Q: The target is a response regulatory domain-containing protein from Cohaesibacter.

Target sequence: MTTIEPNFLIVESWYVVALELQYHVERFFGGRCRIVSSNDLDAVLLGEGAFACIICDTGPVQDLPDDFLRAIQVSKIPLVFTTSCDTFLMGVPGFETVPVLGKPYQVHDLVKAITMVMRASSVPPDSSAQQ

Starting nanobody, numbered sequentially: EVQLQESGGGLVQAGGSLRLSCAASGRTSSIKVMGWFRQAPGKEREFVAEIFRIESLTYYADSVKGRFTISRDNAKNTVYLQMNSLKPEDTAVYYCAAGLSVTTDFDYWGQGTQVTVSS

Predicted starting complex, target first:
Amino acid sequence: MTTIEPNFLIVESWYVVALELQYHVERFFGGRCRIVSSNDLDAVLLGEGAFACIICDTGPVQDLPDDFLRAIQVSKIPLVFTTSCDTFLMGVPGFETVPVLGKPYQVHDLVKAITMVMRASSVPPDSSAQQ
Amino acid sequence: EVQLQESGGGLVQAGGSLRLSCAASGRTSSIKVMGWFRQAPGKEREFVAEIFRIESLTYYADSVKGRFTISRDNAKNTVYLQMNSLKPEDTAVYYCAAGLSVTTDFDYWGQGTQVTVSS
């Protein structure tokens, strides 16, 4: 009947980049995206949004707010980082298992990263149910 | 309600090629991704390849990259796995799978087709 469509949080201060990301995410995964600038981040957002996945730009020169990062860690919401900063390409401190996509990333790599983190959080269907 | 039927399995010498087919029937318009898995005796089922409906994006297990190619014929609702340069390690039952979402495990599975690669 109807499928459950995911909600995505996009943290990205460059609006044209955020819109392009929204286009690809909604096209491949369905659902809706909420775009938030890093200047407007608030940890309460994670509690209210019921997000299935977060795609978060690390920023070029400033760390994300500590309260937001802690809220992400506690929430266990699937997470992908994007970055234009070489420092973060090797991993974001405290988030070493989270994929990081260096800008400019290709759509193929974006889709793979999101698919991987979201599949890791789901309960696999029983293969015998096909009978 | 999707049914998947594999074909094309068989016995082949190492270095040879086979092409597997998977015909989908039923409510196929809701399928977002199709793929192939394989299971050798005594081992867990492992991912081989998948193809997305949108832009036909393809992904492969490292063990088969460069040797296997997944492709799709939308007019026939059929997905193919071209297997080249086959090795004895490729011996397994190959299962076709279809997913209604790209973010969860696959929802529908075929019955499998045996591929045996002799040395």

The structures and binding effects are model predictions, so experiments might show something different.

The first candidate carries binder substitutions p.Thr103Ile/p.Asp107Ser in CDR3. Thr103 rests on target Phe29 and Met118, while Asp107 has no steady partner. What happens?

A: It is expected to be a comparable binder, so the parent stays. Ile103 keeps both contacts and adds target Pro6, and Ser107 grazes target Gln130, without evident benefit.

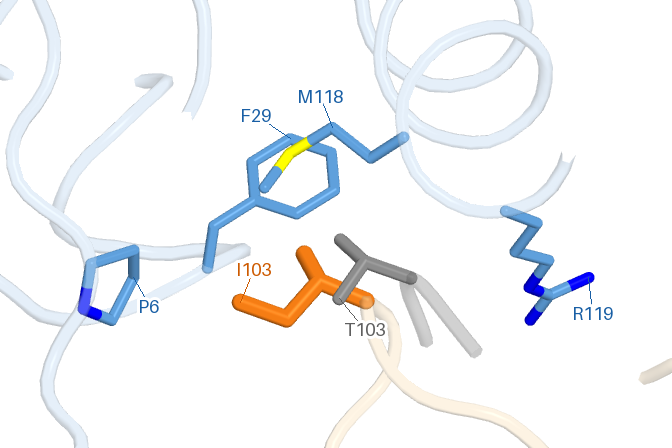
Substitution p.Thr103Ile near target Phe29 and Met118, with the old side chain gray, the new one orange and target residues blue. Only one of the repeated predictions is pictured each time, with dashes for its possible hydrogen bonds; the description keeps to bonds found in a majority of the models.

Q: What about p.Val102Pro/p.Thr103Ala? Val102 touches target Phe29 and hydrogen-bonds through its backbone to target Arg119, while Thr103 meets Phe29 and Met118.

A: This is expected to be a stronger binder and becomes the parent. Pro102 retains both interactions, and Ala103 touches only Met118. Proline may stiffen the loop in a useful shape, though either substitution could be responsible.

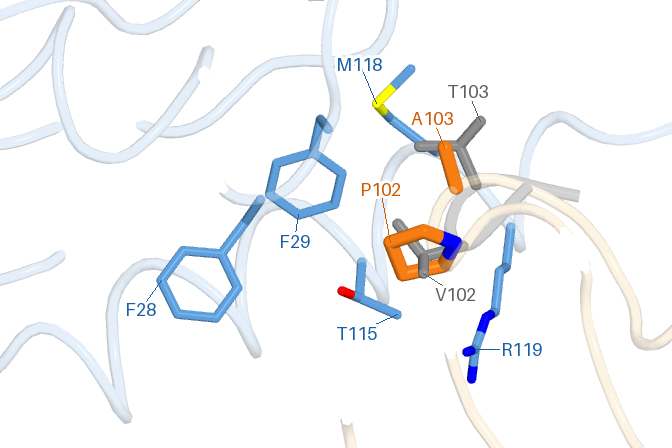
Substitutions p.Val102Pro/p.Thr103Ala beside target Phe29, Met118 and Arg119.

Q: In CDR2, Phe52 lies against target Phe28 and Val111. Tyr59 contacts target His108 and Lys112 and hydrogen-bonds to the His108 backbone. How does p.Phe52Arg/p.Tyr59Lys fare?

A: It is expected to be a much weaker binder, with no reliable placement on the target. Positive charges probably suit neither the hydrophobic patch nor the neighborhood of Lys112.

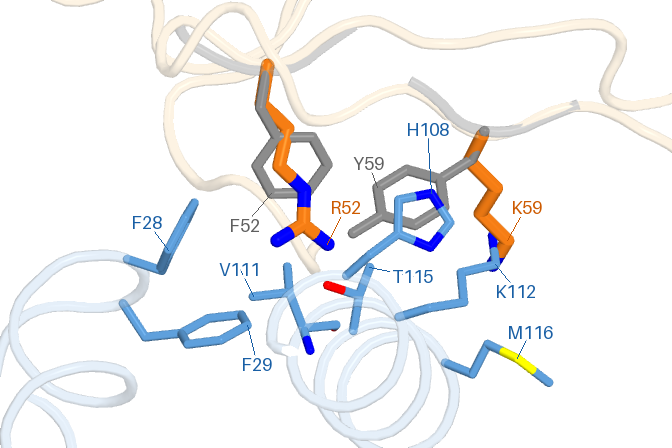
Substitutions p.Phe52Arg/p.Tyr59Lys overlaid on the parent's pose, near target Phe28, Val111 and Lys112.

Q: And p.Glu55Tyr/p.Pro102Glu? Glu55 touches target Arg27 and Phe28, forming a salt bridge with the arginine. Pro102 meets target Phe29 and Arg119.

A: A much weaker binder is expected, and its position is uncertain. Tyrosine cannot form the salt bridge, and glutamate may be too polar beside Phe29.

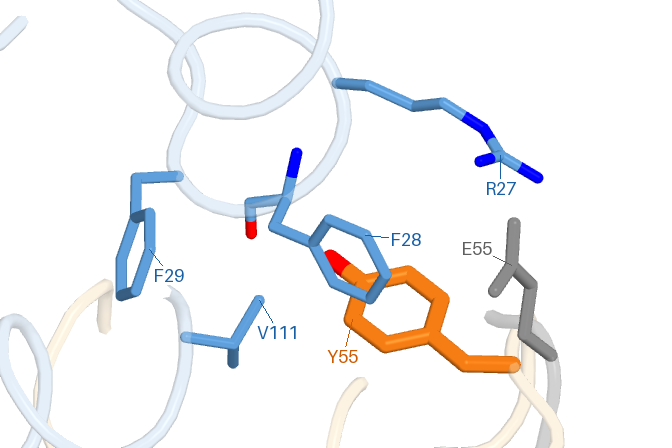
Substitution p.Glu55Tyr overlaid on the parent's pose, near target Arg27 and Phe28.

Q: Next is p.Ile54Val/p.Asp105Gln. Ile54 leans on target Arg27 and Phe28, and Asp105 skims target Arg119, Ser122 and Pro125.

A: The pair is expected to make a stronger binder and is carried forward. Val54 keeps both contacts, while Gln105 brushes Arg119 and Ser122. These similar contacts do not explain the gain.

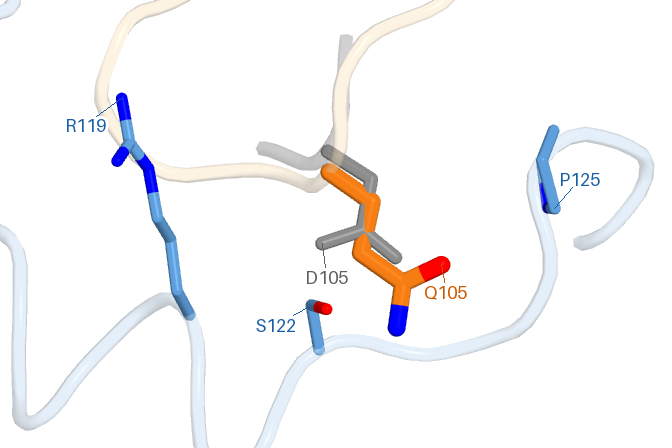
Substitution p.Asp105Gln near target Arg119, Ser122 and Pro125.

Q: What does p.Leu100Glu/p.Pro102Phe do? Leu100 grazes target Met1, and Pro102 engages target Phe29 and Arg119.

A: It is expected to give a much weaker binder, in a shifted pose. Glu100 has no steady partner, and Phe102 moves to target Pro6 and Met118, losing the Arg119 bond. Binder Lys32 and Thr104 gain contacts, but Ala103 leaves Met118. The ring may be too bulky for the original fit.

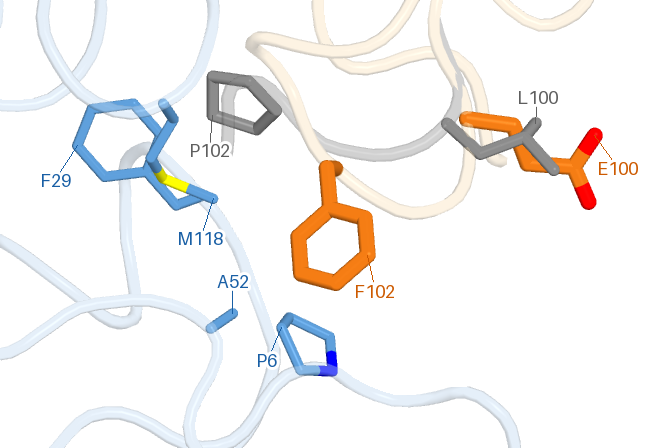
Substitutions p.Leu100Glu/p.Pro102Phe near target Pro6, Phe29 and Met118, with the parent overlaid on the new pose.

Q: Consider p.Val54Pro/p.Gln105Asp. Val54 sits against target Arg27 and Phe28, while Gln105 lightly touches target Arg119 and Ser122.

A: This candidate is expected to be a much weaker binder. Pro54 keeps its partners, Asp105 grazes target Pro124 and Gln130, and binder Leu57 loses contact with target His108. Proline may distort CDR2, and restoring aspartate could also contribute.

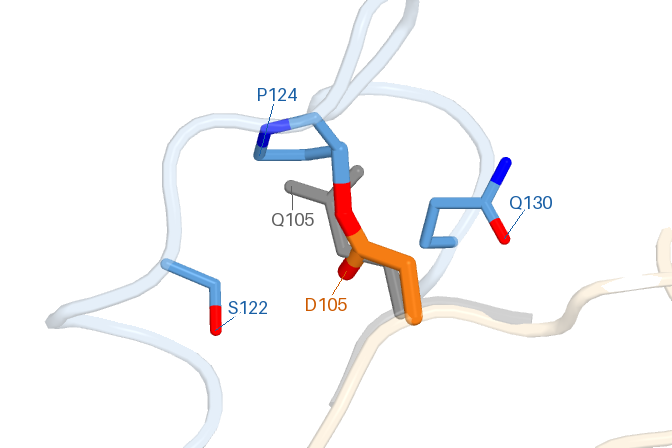
Substitution p.Gln105Asp near target Ser122, Pro124 and Gln130.

Q: How about p.Thr58Asn/p.Tyr59Ala? The Thr58 backbone hydrogen-bonds to target His108, and Tyr59 bonds to that histidine's backbone while touching it and target Lys112.

A: The expectation is a much weaker binder with no dependable pose. Removing the ring probably costs considerable packing, though the asparagine's effect cannot be separated out.

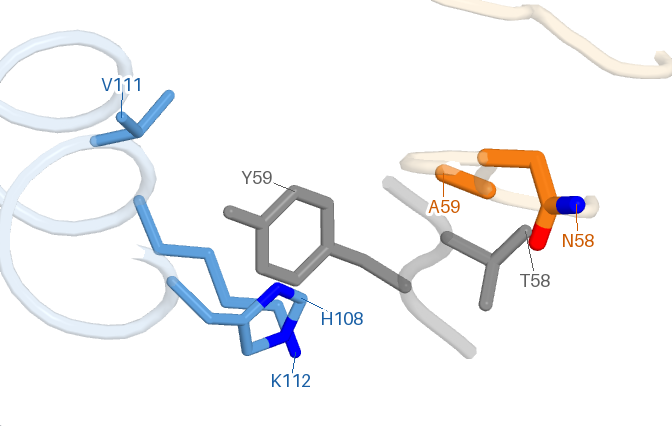
Substitutions p.Thr58Asn/p.Tyr59Ala near target His108, Val111 and Lys112.

Q: And p.Val54Ala/p.Ala103Ser, where Val54 contacts target Arg27 and Phe28, and Ala103 contacts target Met118?

A: It is expected to be a much weaker binder, and no convincing complex emerges. Alanine may cover too little of Phe28. Serine adds polarity beside Met118, although the starting design accommodates threonine there.

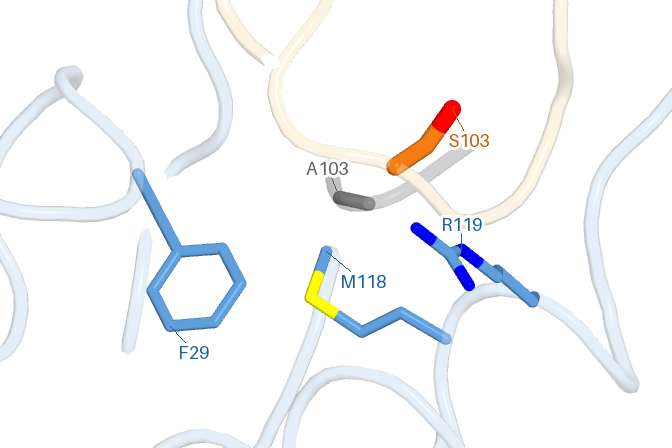
Substitution p.Ala103Ser overlaid on the parent's pose, near target Phe29 and Met118.

Q: What of p.Phe52His/p.Pro102Thr? Phe52 lies on target Phe28 and Val111, and Pro102 on target Phe29, with its backbone bonded to target Arg119.

A: A much weaker binder is expected, without a trustworthy pose. Both replacements are more polar, which probably suits these hydrophobic partners poorly.

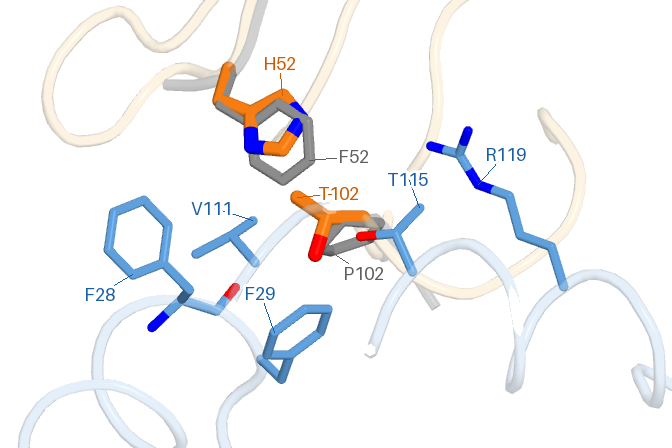
Substitutions p.Phe52His/p.Pro102Thr overlaid on the parent's pose, near target Phe28, Phe29 and Val111.

Q: Now take p.Val33Thr/p.Tyr59Phe. Val33, in CDR1, grazes target Arg119. Tyr59 touches target His108 and Lys112 and bonds to the His108 backbone.

A: This is expected to be an about equally strong binder, leaving the parent in place. Thr33 still grazes Arg119, while Phe59 keeps only Lys112. The pose shifts, costing binder Thr58 and Pro102 their hydrogen bonds and Pro102 its contact with target Phe29. Binder Lys32 and Phe52 now reach Phe29, and Lys32 bonds to the target Arg27 backbone, which may compensate.

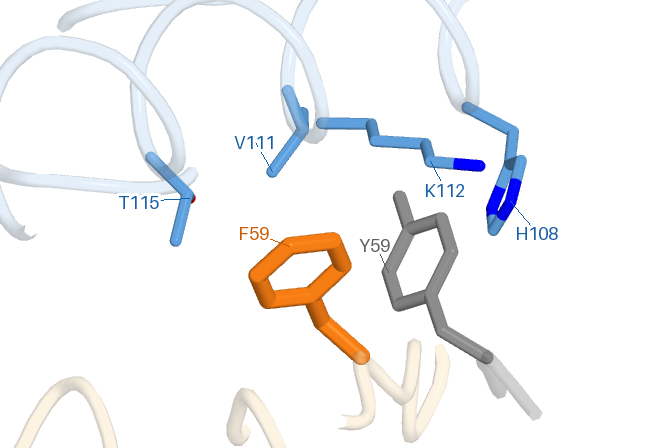
Substitution p.Tyr59Phe near target His108 and Lys112.

Q: What follows from p.Glu55Leu/p.Thr104Asn? Glu55 pairs with target Arg27 and touches target Phe28, and the Thr104 backbone bonds to target Arg119.

A: It is expected to be a much weaker binder. Asn104 keeps the bond, and Leu55 touches both partners but cannot form the salt bridge, a plausible cause. Binder Leu57 also loses target His108 and Val111.

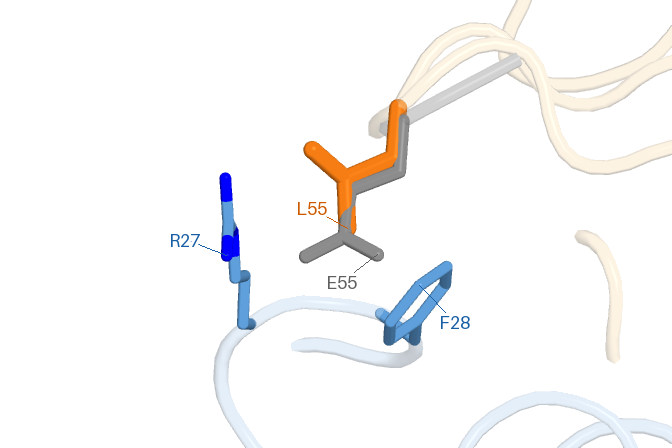
Substitution p.Glu55Leu beside target Arg27 and Phe28.

Q: And p.Leu57Ile/p.Pro102Ile? Leu57 spans target Phe28, His108 and Val111, while Pro102 engages target Phe29 and Arg119.

A: That is expected to yield a weaker binder. Ile57 loses Val111, whereas Ile102 retains both interactions and adds Phe28. Leucine's shape or proline's rigidity may matter more than the added contact.

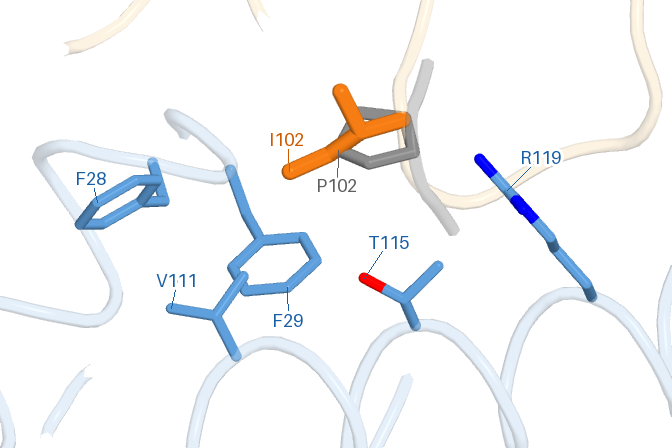
Substitution p.Pro102Ile near target Phe28, Phe29 and Arg119.

Q: How does p.Glu55Asp/p.Gly99Thr compare? Glu55 lies against target Arg27 and Phe28 and forms the salt bridge, while Gly99 has no steady target contact.

A: It is expected to be a stronger binder and becomes the parent. Asp55 preserves the salt bridge and Phe28 contact, and Thr99 has no steady partner either. The shorter acid may fit better, or threonine may restrain CDR3.

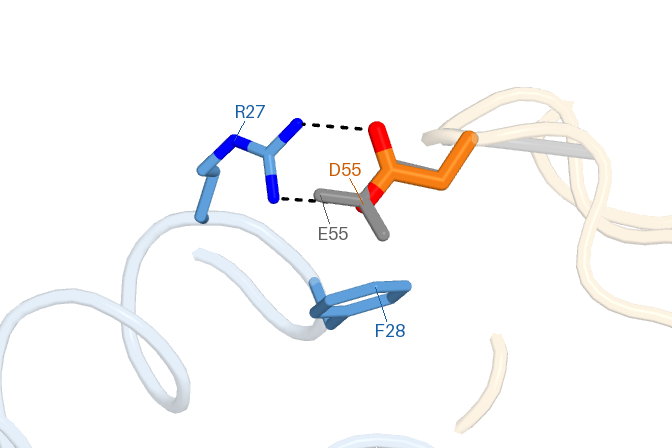
Substitution p.Glu55Asp beside target Arg27 and Phe28.

Q: What about p.Leu57Ser/p.Tyr59Asp? Leu57 covers target Phe28, His108 and Val111. Tyr59 touches target His108, Val111 and Lys112, and bonds to the His108 backbone.

A: A much weaker binder is expected. Ser57 hydrogen-bonds to His108, Asp59 forms a salt bridge with Lys112, and binder Ala103 reaches target Phe29. However, both substituted positions leave Val111, binder Phe52 and Ser57 miss Phe28, and binder Asp55 loses its salt bridge. The new polar links apparently cannot offset those losses.

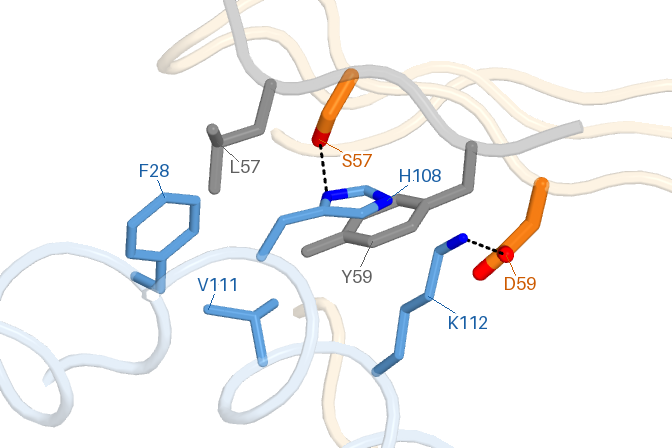
Substitutions p.Leu57Ser/p.Tyr59Asp near target Phe28, His108, Val111 and Lys112.

Q: And p.Tyr59Gln/p.Gln105Tyr? Tyr59 engages target His108, Val111 and Lys112, and in this parent Gln105 bonds to the target Arg119 backbone.

A: It is expected to be a much weaker binder. Gln59 touches Lys112 and bonds to target Thr115, while Tyr105 lies along target Ser122 to Pro125. The pose shifts, binder Thr58 and Thr104 lose their backbone hydrogen bonds, and binder Lys65 approaches the like-charged Lys112, all plausible costs.

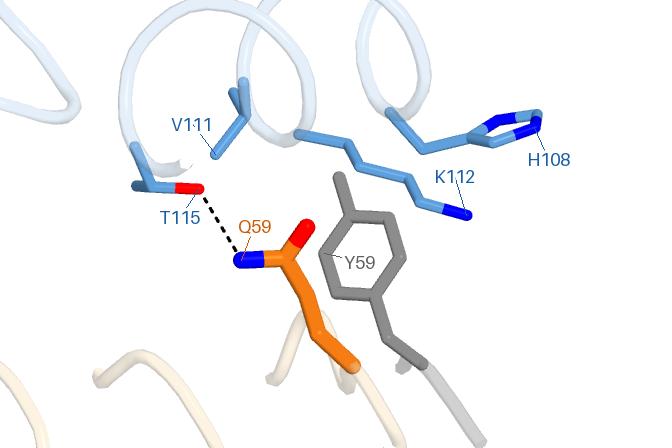
Substitution p.Tyr59Gln near target His108, Lys112 and Thr115.

Q: Which design is best overall?

A: The one carrying p.Ile54Val/p.Glu55Asp/p.Gly99Thr/p.Val102Pro/p.Thr103Ala/p.Asp105Gln. It is expected to be a much stronger binder than the start, and its interface is predicted with confidence.

Its sequence: EVQLQESGGGLVQAGGSLRLSCAASGRTSSIKVMGWFRQAPGKEREFVAEIFRVDSLTYYADSVKGRFTISRDNAKNTVYLQMNSLKPEDTAVYYCAATLSPATQFDYWGQGTQVTVSS

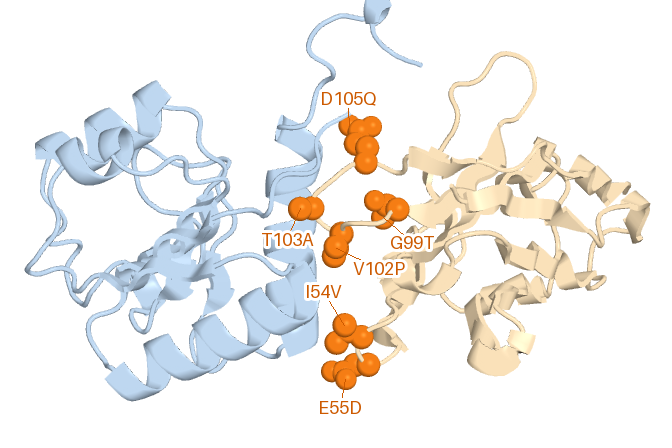
The whole final complex, with the target pale blue, the binder pale orange and side chains that differ from the start as orange spheres.

Q: What does this target want from a binder?

A: The predictions favor hydrophobic cover for target Phe28 and Val111, supplied by binder Phe52 and Leu57, with Val54 beside Phe28. They favor an aromatic ring at binder position 59 against target Lys112, and compact Pro102 and Ala103 against target Phe29 and Met118.

Around that core, they favor acids facing the target's arginines, with binder Asp55 at Arg27 and Glu50 at Arg119. Binder Pro102, Thr104 and Gln105 also hydrogen-bond to Arg119, and Thr58 and Tyr59 to target His108.

Candidates fare poorly when they lose the acid at binder position 55 or the ring at 59, put polar side chains at 52 or 57, or replace Pro102. Since substitutions come in pairs, these individual preferences remain inferences.